The target is a DUF4333 domain-containing protein from Streptomyces, and the binder is a 92-residue minibinder.

Target sequence: MLEADASPAAGAAFSEQLEYELRGRTLKMAGAPGATTATCPDGLESSKGTTTTCSVTYDGLKVEWTVRIGDNAAWSDQYVQYEATPNSGILTRDGVARLLYGNYSTMDYALCNDIPAAALVPLNTESKYRCEIVFPGKQPTGYASPVRATEAGPRAA

Starting binder sequence: NEEIEEYLFIIKERLREEGREREPVRLREVLEDEEEFKEFSKIIRKLIEELKGSDLIKLTDKDGDDYFFGIDKDGDIWVIEDPSPTKGFLPK

Backbone model:
């Protein structure tokens, strides 16, 4: 599980809570550990209908998150629902490796085109990065499938 | 923790059976067995108490699915499976 470091203190301002949350979501998207920062507007209100944009960096790559605040949680008026949508995806070499070994635990290796340590890519669509899975005792066939970034982490195809 | 995993599995299956995925429900409604409800309630209350003034915890099952548990003002425990990768809950 990927979590941002330095969780906010109890009673921290709503903007600090949101900043921490978005760092965690950006790490989940990247699928690998990395240094994150986040900045939301100061004095952000937690009232229903509030919309804001926060800037998050992952290892120097910048993603903007649009956040909309919704209703109170069904069980507590001390919590609010929110929806957060990033303007870009992130693919990482390590995140793709973790995805592929998780999907194909018996694979020998993957052959990918040159995936950088981290890259901004279009979200929820095929990226330019492709990988072929090679199993023990087999030879590469040359057939590689794209990977894509999603809010929940990298996915094959 | 394998015991927690078993309770999360029971909760997931019950929510699917009732068509109540991703909506908040009371823990009593998805753990109908009295012993299971009592035991898991103790676990949840202990975990929440350890979080210093929180009334919400998140547990993640082995499949990576997140579950939020909260205690309302009447002391009832609620559970919700994470509604989506773009949504969540924050303290006000």
């Amino acid at each position: 599980m990927l979590e941002a470091d330095a969780s906010p203190a109890a009673g921290a301002a709503f903007s600090e809570q949101l900043e921490y949350e978005l760092r965690g979501r950006t790490l989940k998207m990247a699928g690998a550990p990395g240094a994150t920062t986040a900045t939301c507007p100061d004095g952000l209100e937690s009232s229903k209908g509030t919309t804001t944009t926060c800037s998050v960096t992952y290892d120097g790559l910048k993603v903007e998150w649009t956040v909309r605040i919704g209703d109170n949680a069904a069980w507590s008026d001390q919590y609010v629902q929110y929806e957060a949508t990033p303007n870009s995806g992130i693919l990482t070499r390590d995140g793709v490796a973790r995805l592929l070994y998780g999907n194909y635990s018996t694979m020998d290796y993957a052959l990918c085109n040159d995936i950088p340590a981290a890259a901004l890519v279009p979200l929820n669509t095929e990226s330019k990065y492709r990988c072929e899975i090679v199993f023990p005792g087999k030879q590469p066939t040359g057939y590689a499938s794209p990977v894509r970034a999603t809010e929940a982490g990298p996915r094959a195809a | 923790n394998e015991e927690i995993e078993e309770y999360l599995f029971i909760i997931k299956e019950r929510l699917r059976e009732e068509g109540r995925e991703r909506e908040p429900v009371r823990l009593r409604e998805v753990l109908e067995d009295e012993e299971e409800f009592k035991e898991f309630s103790k676990i949840i209350r202990k975990l929440i108490e350890e979080l210093k003034g929180s009334d919400l915890i998140k547990l993640t099952d082995k499949d990576g699915d997140d579950y939020f548990f909260g205690i309302d003002k009447d002391g009832d425990i609620w559970v919700i499976e994470d509604p989506s990768p773009t949504k969540g809950f924050l303290p006000k």

No laboratory measurement stands behind what follows: a structure prediction model supplied the poses, and its own judgement of the interface decided each effect.

The starting design lays its last strand along the target. Binder Leu90 sits among target Phe14, Gln17, Leu18, Glu21 and Tyr82, while binder Gly88, Leu90 and Lys92 pair backbone to backbone with target Tyr82, Val80 and Gln78. Binder Leu56, Asp72, Trp78, Ile80 and Phe89 gather around target Trp75. This is the first incumbent.

## Design 1: S54G + L56K + D72Y

In the starting binder, Ser54 (loop) only grazes target Tyr79, Leu56 (first strand) rests on Trp75 and Tyr79, and Asp72 (second strand) lies against Trp75. What happens when all three change?

The design is predicted to bind about as well as the incumbent, which stays. None of the new residues keeps a steady target contact, and binder Pro24, Trp78 and Ile80 lose theirs too. Lysine trades Leu56's greasy surface for charge, which may explain its lost contact, but the contacts do not show why the prediction holds level.

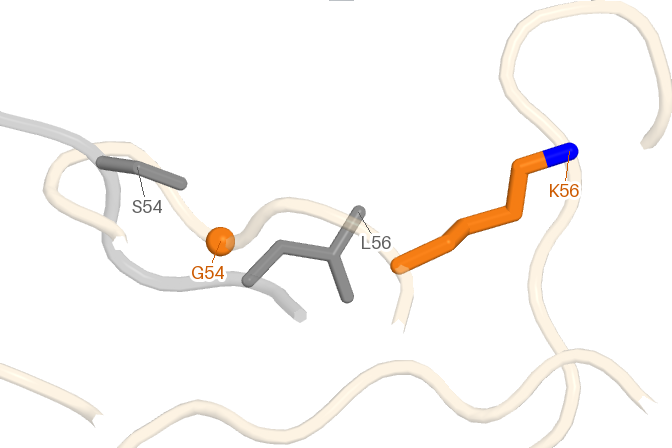
Close-up of L56K and S54G, with old side chains gray and new ones orange, the old binder laid onto the new pose; no target residue (blue) is close enough to be drawn. These views use one predicted model apiece and draw its polar contacts as dashes; the text counts only contacts that most of the models share.

## Design 2: I80Y + S84D + L90Y

Ile80 (third strand) rests on target Trp75, Ser84 (loop) has no steady contact, and Leu90 (last strand) fills the site lined by Phe14, Gln17, Leu18, Glu21 and Tyr82. Can tyrosines and an aspartate serve here?

This combination is predicted to diminish binding greatly, so the incumbent stays. The model no longer places the binder with confidence, leaving no contacts to interpret. Tyrosine is larger and more polar than leucine, which may not suit the Leu90 site, though three substitutions arrived together.

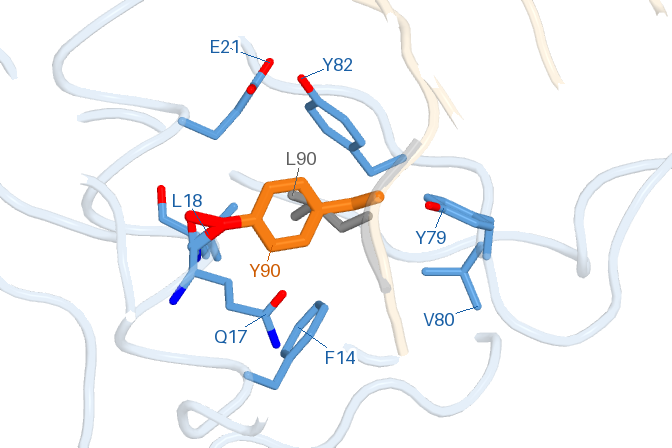
Close-up of L90Y, with target Phe14, Gln17, Leu18, Glu21, Tyr79, Val80 and Tyr82.

## Design 3: G64D + T86P + P91R

Gly64 (second strand) has no steady contact. Thr86 (loop) pairs backbone to backbone with target Ala84 and touches Glu151; Pro91 (last strand) lies on Gln17 and Tyr79. How do their replacements fare?

The design comes out ahead in the prediction, and all three substitutions are carried forward. The pose shifts: Pro86 now rests on target Trp75 and Tyr79, and Arg91 stays on Tyr79 while its backbone hydrogen-bonds to Gln17. Asp64 still touches nothing steadily. Proline's nonpolar ring probably suits the aromatic pair, but the gain cannot be assigned to one change.

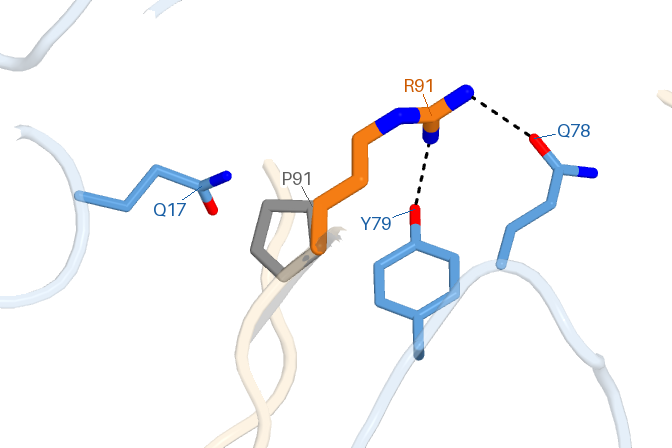
Close-up of P91R, with target Gln17, Gln78 and Tyr79.

## Design 4: P86S + K92E

Pro86 rests on target Trp75 and Tyr79. Lys92, at the binder's end, hydrogen-bonds to Asn72, pairs through its backbone with Gln78, and touches Gln78, Tyr79 and Val80. What if they become serine and glutamate?

Predicted binding drops, and the incumbent stays. Ser86 regains the backbone pairing with target Ala84 but leaves both aromatics. Glu92 hydrogen-bonds to Ser46 and Asn72 and keeps its backbone pairing, yet gives up Tyr79. Small, polar serine likely replaces proline's nonpolar surface poorly.

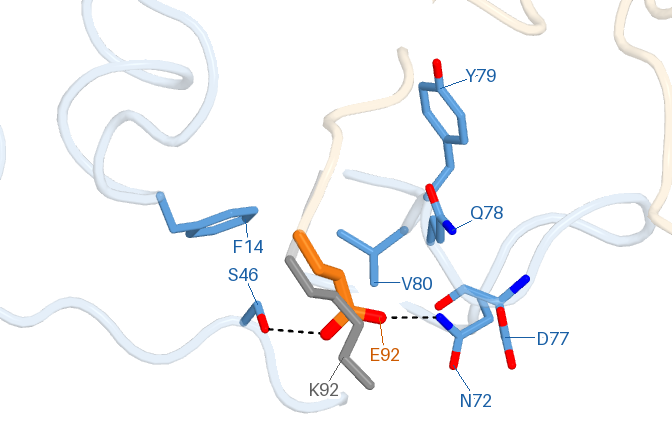
Close-up of K92E, with target Phe14, Ser46, Asn72, Asp77, Gln78, Tyr79 and Val80.

## Design 5: I80V + R91K

Ile80 lies on target Trp75; Arg91 touches Tyr79 and its backbone hydrogen-bonds to Gln17. Do these conservative substitutions, each keeping the character of the side chain, matter?

They do: the design comes out behind in the prediction and is not adopted. Val80 and Lys91 reproduce the listed contacts of their predecessors, and only binder Pro85 lets go of target Tyr79. The contacts offer little explanation, and neither substitution can be singled out.

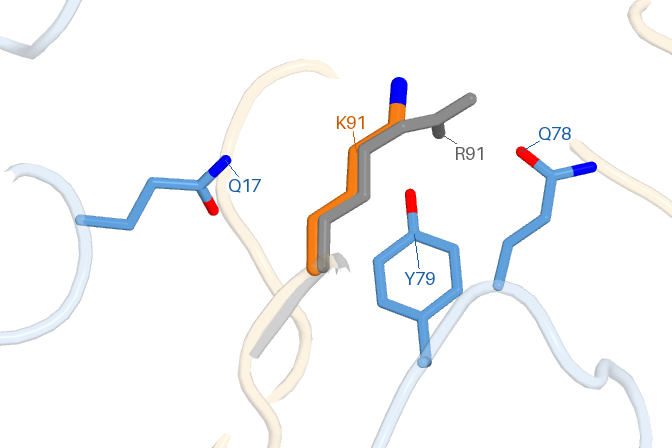
Close-up of R91K, with target Gln17, Gln78 and Tyr79.

## Design 6: D55P + R91P

Asp55 (loop) hydrogen-bonds to target Ser76 and to the backbone of Asp77, despite the like charge nearby. Arg91 is placed as before. Would proline work at both positions?

A large predicted loss follows, and the incumbent stands. Pro55 merely brushes target Gln78. Pro91 touches Gln17 and Tyr79, but the backbone hydrogen bond to Gln17 is gone. Proline's side chain cannot form the hydrogen bonds Asp55 made, a probable part of the cost.

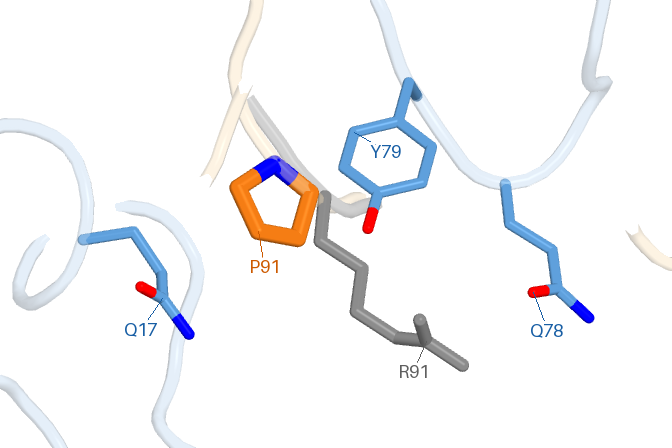
Close-up of R91P, with target Gln17, Gln78 and Tyr79.

## Design 7: D72V + F89H

Asp72 now touches target Ala74, and Phe89 (last strand) lies across Ala73, Trp75, Val80 and Gln81. What do valine and histidine do instead?

Binding is predicted to be far weaker, so neither is kept. The pose shifts, Val72 finds no steady contact, and His89 loses Val80 while holding the other three. Elsewhere, binder Pro86 leaves target Trp75. Histidine is more polar than phenylalanine, which may suit this largely nonpolar patch less well.

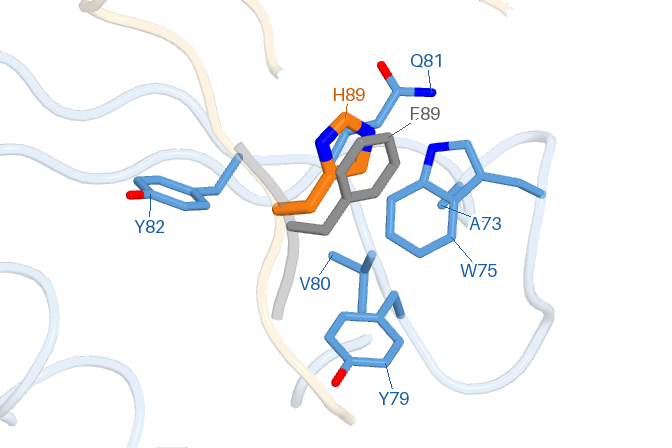
Close-up of F89H, with target Ala73, Trp75, Tyr79, Val80, Gln81 and Tyr82.

## Design 8: L56A + R91W + K92E

Leu56 rests on target Ser76, Arg91 on Tyr79 with its backbone bound to Gln17, and Lys92 keeps its links to Asn72 and Gln78. Can all three be exchanged at once?

The prediction falls far behind the incumbent, which remains. With the binder no longer confidently placed, the new contacts cannot be read. Alanine offers less surface than leucine, and K92E reverses a charge, but nothing here separates the three effects.

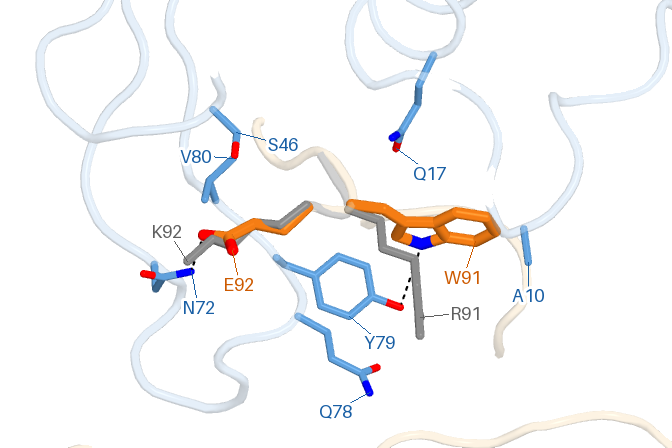
Close-up of K92E and R91W, with target Ala10, Gln17, Ser46, Asn72, Gln78, Tyr79 and Val80.

## Design 9: F89M + K92Q

Phe89 covers target Ala73, Trp75, Val80 and Gln81; Lys92 reaches Asn72, Gln78, Tyr79 and Val80. Are methionine and glutamine adequate stand-ins?

This pair is predicted to diminish binding and is dropped. Met89 touches the same residues as Phe89. Gln92 even adds hydrogen bonds to Ser46 and the backbone of Asp77, though it leaves Tyr79. Methionine's lack of an aromatic ring may matter beside Trp75; the contact pattern alone does not account for the loss.

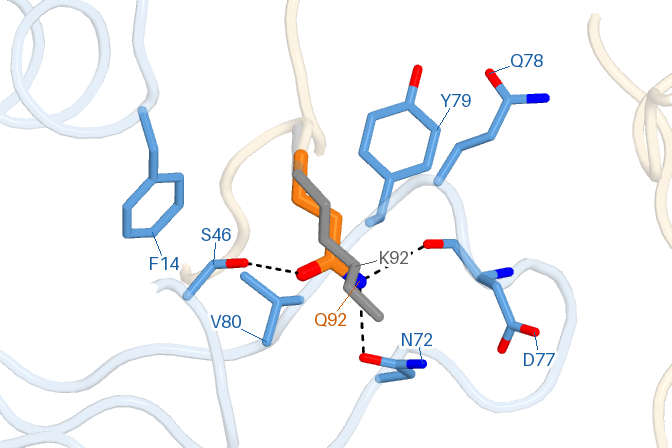
Close-up of K92Q, with target Phe14, Ser46, Asn72, Asp77, Gln78, Tyr79 and Val80.

## Design 10: P24Q + K87I

Pro24 (loop) touches target Trp75, while Lys87 (last strand) sits near Lys28, a like charge. What follows from glutamine and isoleucine?

The model puts this design ahead, and both substitutions join the incumbent. In a shifted pose, Gln24 touches target Ala73 and Ala74 and hydrogen-bonds to Gln81 and to the backbone of Ala74. Ile87 rests on Gln81 and Glu83, its backbone bonded to Arg25. Binder Arg22 also gains a salt bridge to Glu83. Removing the lysine probably relieves repulsion, but the two changes are not separated.

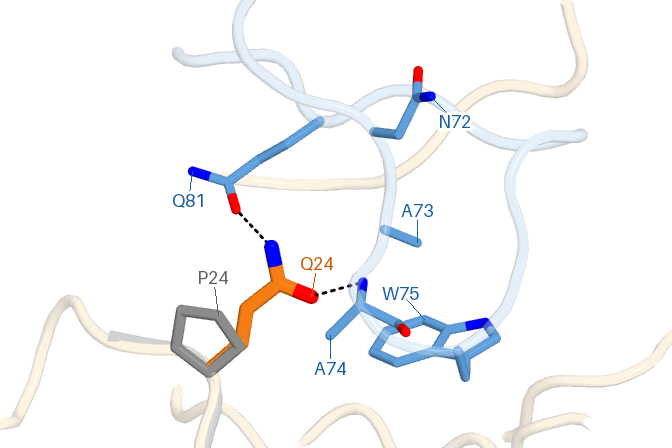
Close-up of P24Q, the old binder laid onto the new pose, with target Asn72, Ala73, Ala74, Trp75 and Gln81.

## Design 11: D82W + P85T + K92P

Asp82 (loop) forms a salt bridge with target Arg25, Pro85 (loop) touches Glu83, and Lys92 holds Asn72 and Gln78. What if all three are replaced?

The result is a steep predicted decline, and the incumbent stays. Trp82 touches Glu83, Thr85 only skims Glu83 and Ala84, and Pro92 keeps Tyr79 and Val80 but loses its hydrogen bonds. Uncharged tryptophan cannot replace the salt bridge to Arg25, one likely contributor.

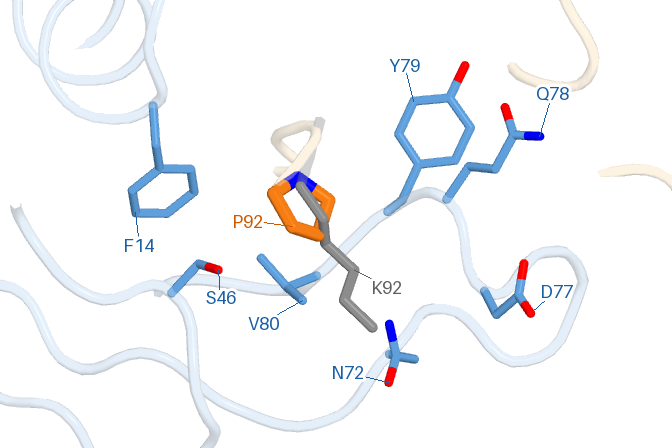
Close-up of K92P, with target Phe14, Ser46, Asn72, Asp77, Gln78, Tyr79 and Val80.

## Design 12: I71F + G88S + K92S

Ile71 (second strand) grazes target Trp75, Gly88 (last strand) pairs backbone to backbone with Tyr82, and Lys92 is unchanged from before. How does this trio compare?

It comes out far behind in the prediction, so nothing is carried forward. Phe71 still only grazes Trp75, and Ser88 keeps its pairing while touching Tyr82. Ser92 keeps the backbone pairing with Gln78 but loses Asn72 and Tyr79, perhaps because serine is much shorter than lysine.

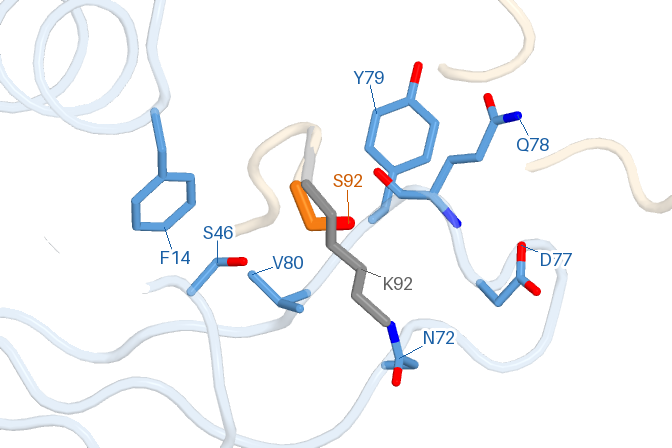
Close-up of K92S, with target Phe14, Ser46, Asn72, Asp77, Gln78, Tyr79 and Val80.

## Design 13: S84Y + L90I

Ser84 hydrogen-bonds to target Glu151, and Leu90 occupies its site among Phe14, Gln17, Leu18, Glu21 and Tyr82. Does the binder tolerate a large aromatic at one and a reshaped side chain at the other?

Predicted binding is essentially unchanged, and the incumbent is retained. Tyr84 rests on Glu151 and Ala152, and Ile90 keeps every contact Leu90 had. Leucine and isoleucine are alike in size and greasiness, which probably explains the preserved contacts.

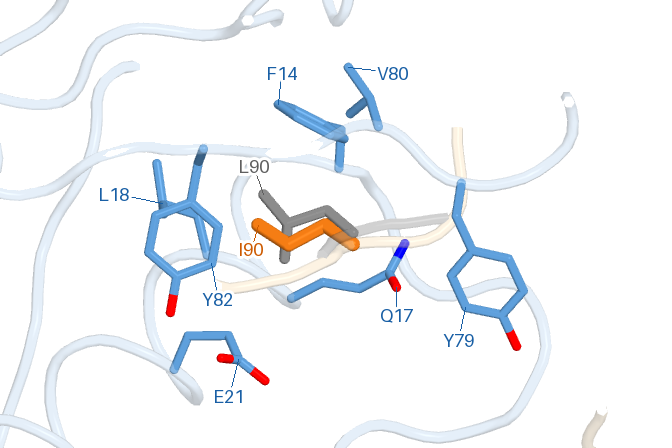
Close-up of L90I, with target Phe14, Gln17, Leu18, Glu21, Tyr79, Val80 and Tyr82.

## Design 14: I87T + K92R

Ile87 touches target Gln81 and Glu83 while its backbone bonds to Arg25; Lys92 holds Asn72 and Gln78. What do threonine and arginine change?

The design is predicted to bind less well and is set aside. Thr87 keeps only the backbone bond to Arg25. Arg92 gains hydrogen bonds to Ser46 and the backbone of Asp77 but leaves Tyr79. Threonine's smaller, more polar side chain may explain the contacts lost at position 87.

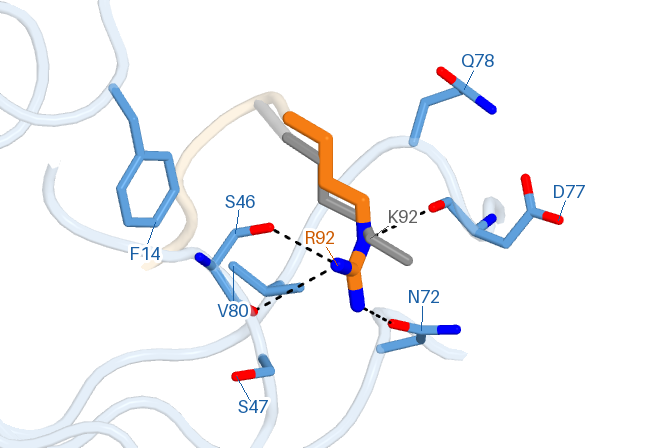
Close-up of K92R, with target Phe14, Ser46, Ser47, Asn72, Asp77, Gln78 and Val80.

## Design 15: F9R + G70A

Phe9, in the first helix, has no steady target contact, and Gly70 (second strand) just reaches Trp75. Can changes at such quiet positions register?

They are predicted to boost binding, and both are kept. Arg9 still touches nothing steadily, whereas Ala70 now rests on target Trp75. Alanine's small nonpolar side chain plausibly helps there; F9R's share is unknown.

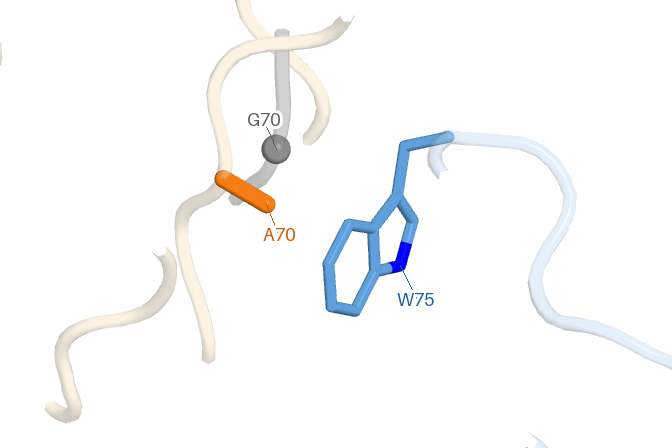
Close-up of G70A, with target Trp75.

## Design 16: D82S + I87N

Asp82 forms its salt bridge with target Arg25, and Ile87 touches Gln81 with its backbone bonded to Arg25. What if both become small and polar?

The prediction favors the incumbent. Ser82 has no steady contact, and Asn87 keeps the backbone bond but loses Gln81. Binder Arg22 also loses its salt bridge to Glu83. Serine carries no charge to pair with Arg25, a likely part of the loss.

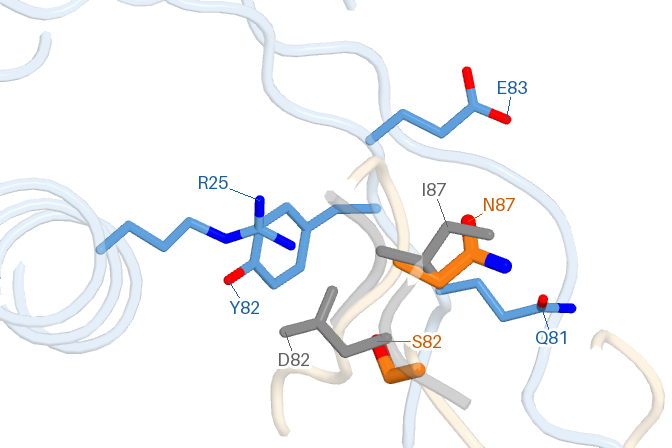
Close-up of I87N and D82S, with target Arg25, Gln81, Tyr82 and Glu83.

## The best design and what the target wants

The overall best is the design from F9R + G70A, which also carries G64D + T86P + P91R and P24Q + K87I. It is predicted to bind far better than the starting design.

Final binder sequence: NEEIEEYLRIIKERLREEGREREQVRLREVLEDEEEFKEFSKIIRKLIEELKGSDLIKLTDKDDDDYFFAIDKDGDIWVIEDPSPPIGFLRK

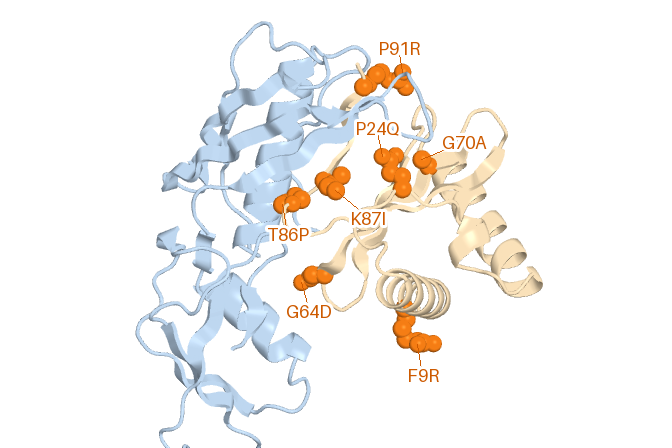
The whole final complex, with the target pale blue, the binder pale orange, and side chains that differ from the start as orange spheres.

The predictions favor a last strand that pairs with the target's edge, with a greasy, mid-sized residue at 90: isoleucine matches leucine, while tyrosine appears only in a failed combination. Position 89 favors phenylalanine over histidine or methionine. Arginine looks best at 91 and lysine at 92, since every design replacing either falls behind, always alongside other changes.

Around target Trp75, small or nonpolar side chains such as Ala70 and Pro86 look useful. Near target Arg25 and Lys28, the predictions favor keeping acidic Asp82 and a nonpolar Ile87, and avoiding a lysine at 87. Gln24 suits the polar edge by Ala74 and Gln81. Extra hydrogen bonds alone are a poor guide: glutamine and arginine at 92 gain some, yet their designs still lose ground.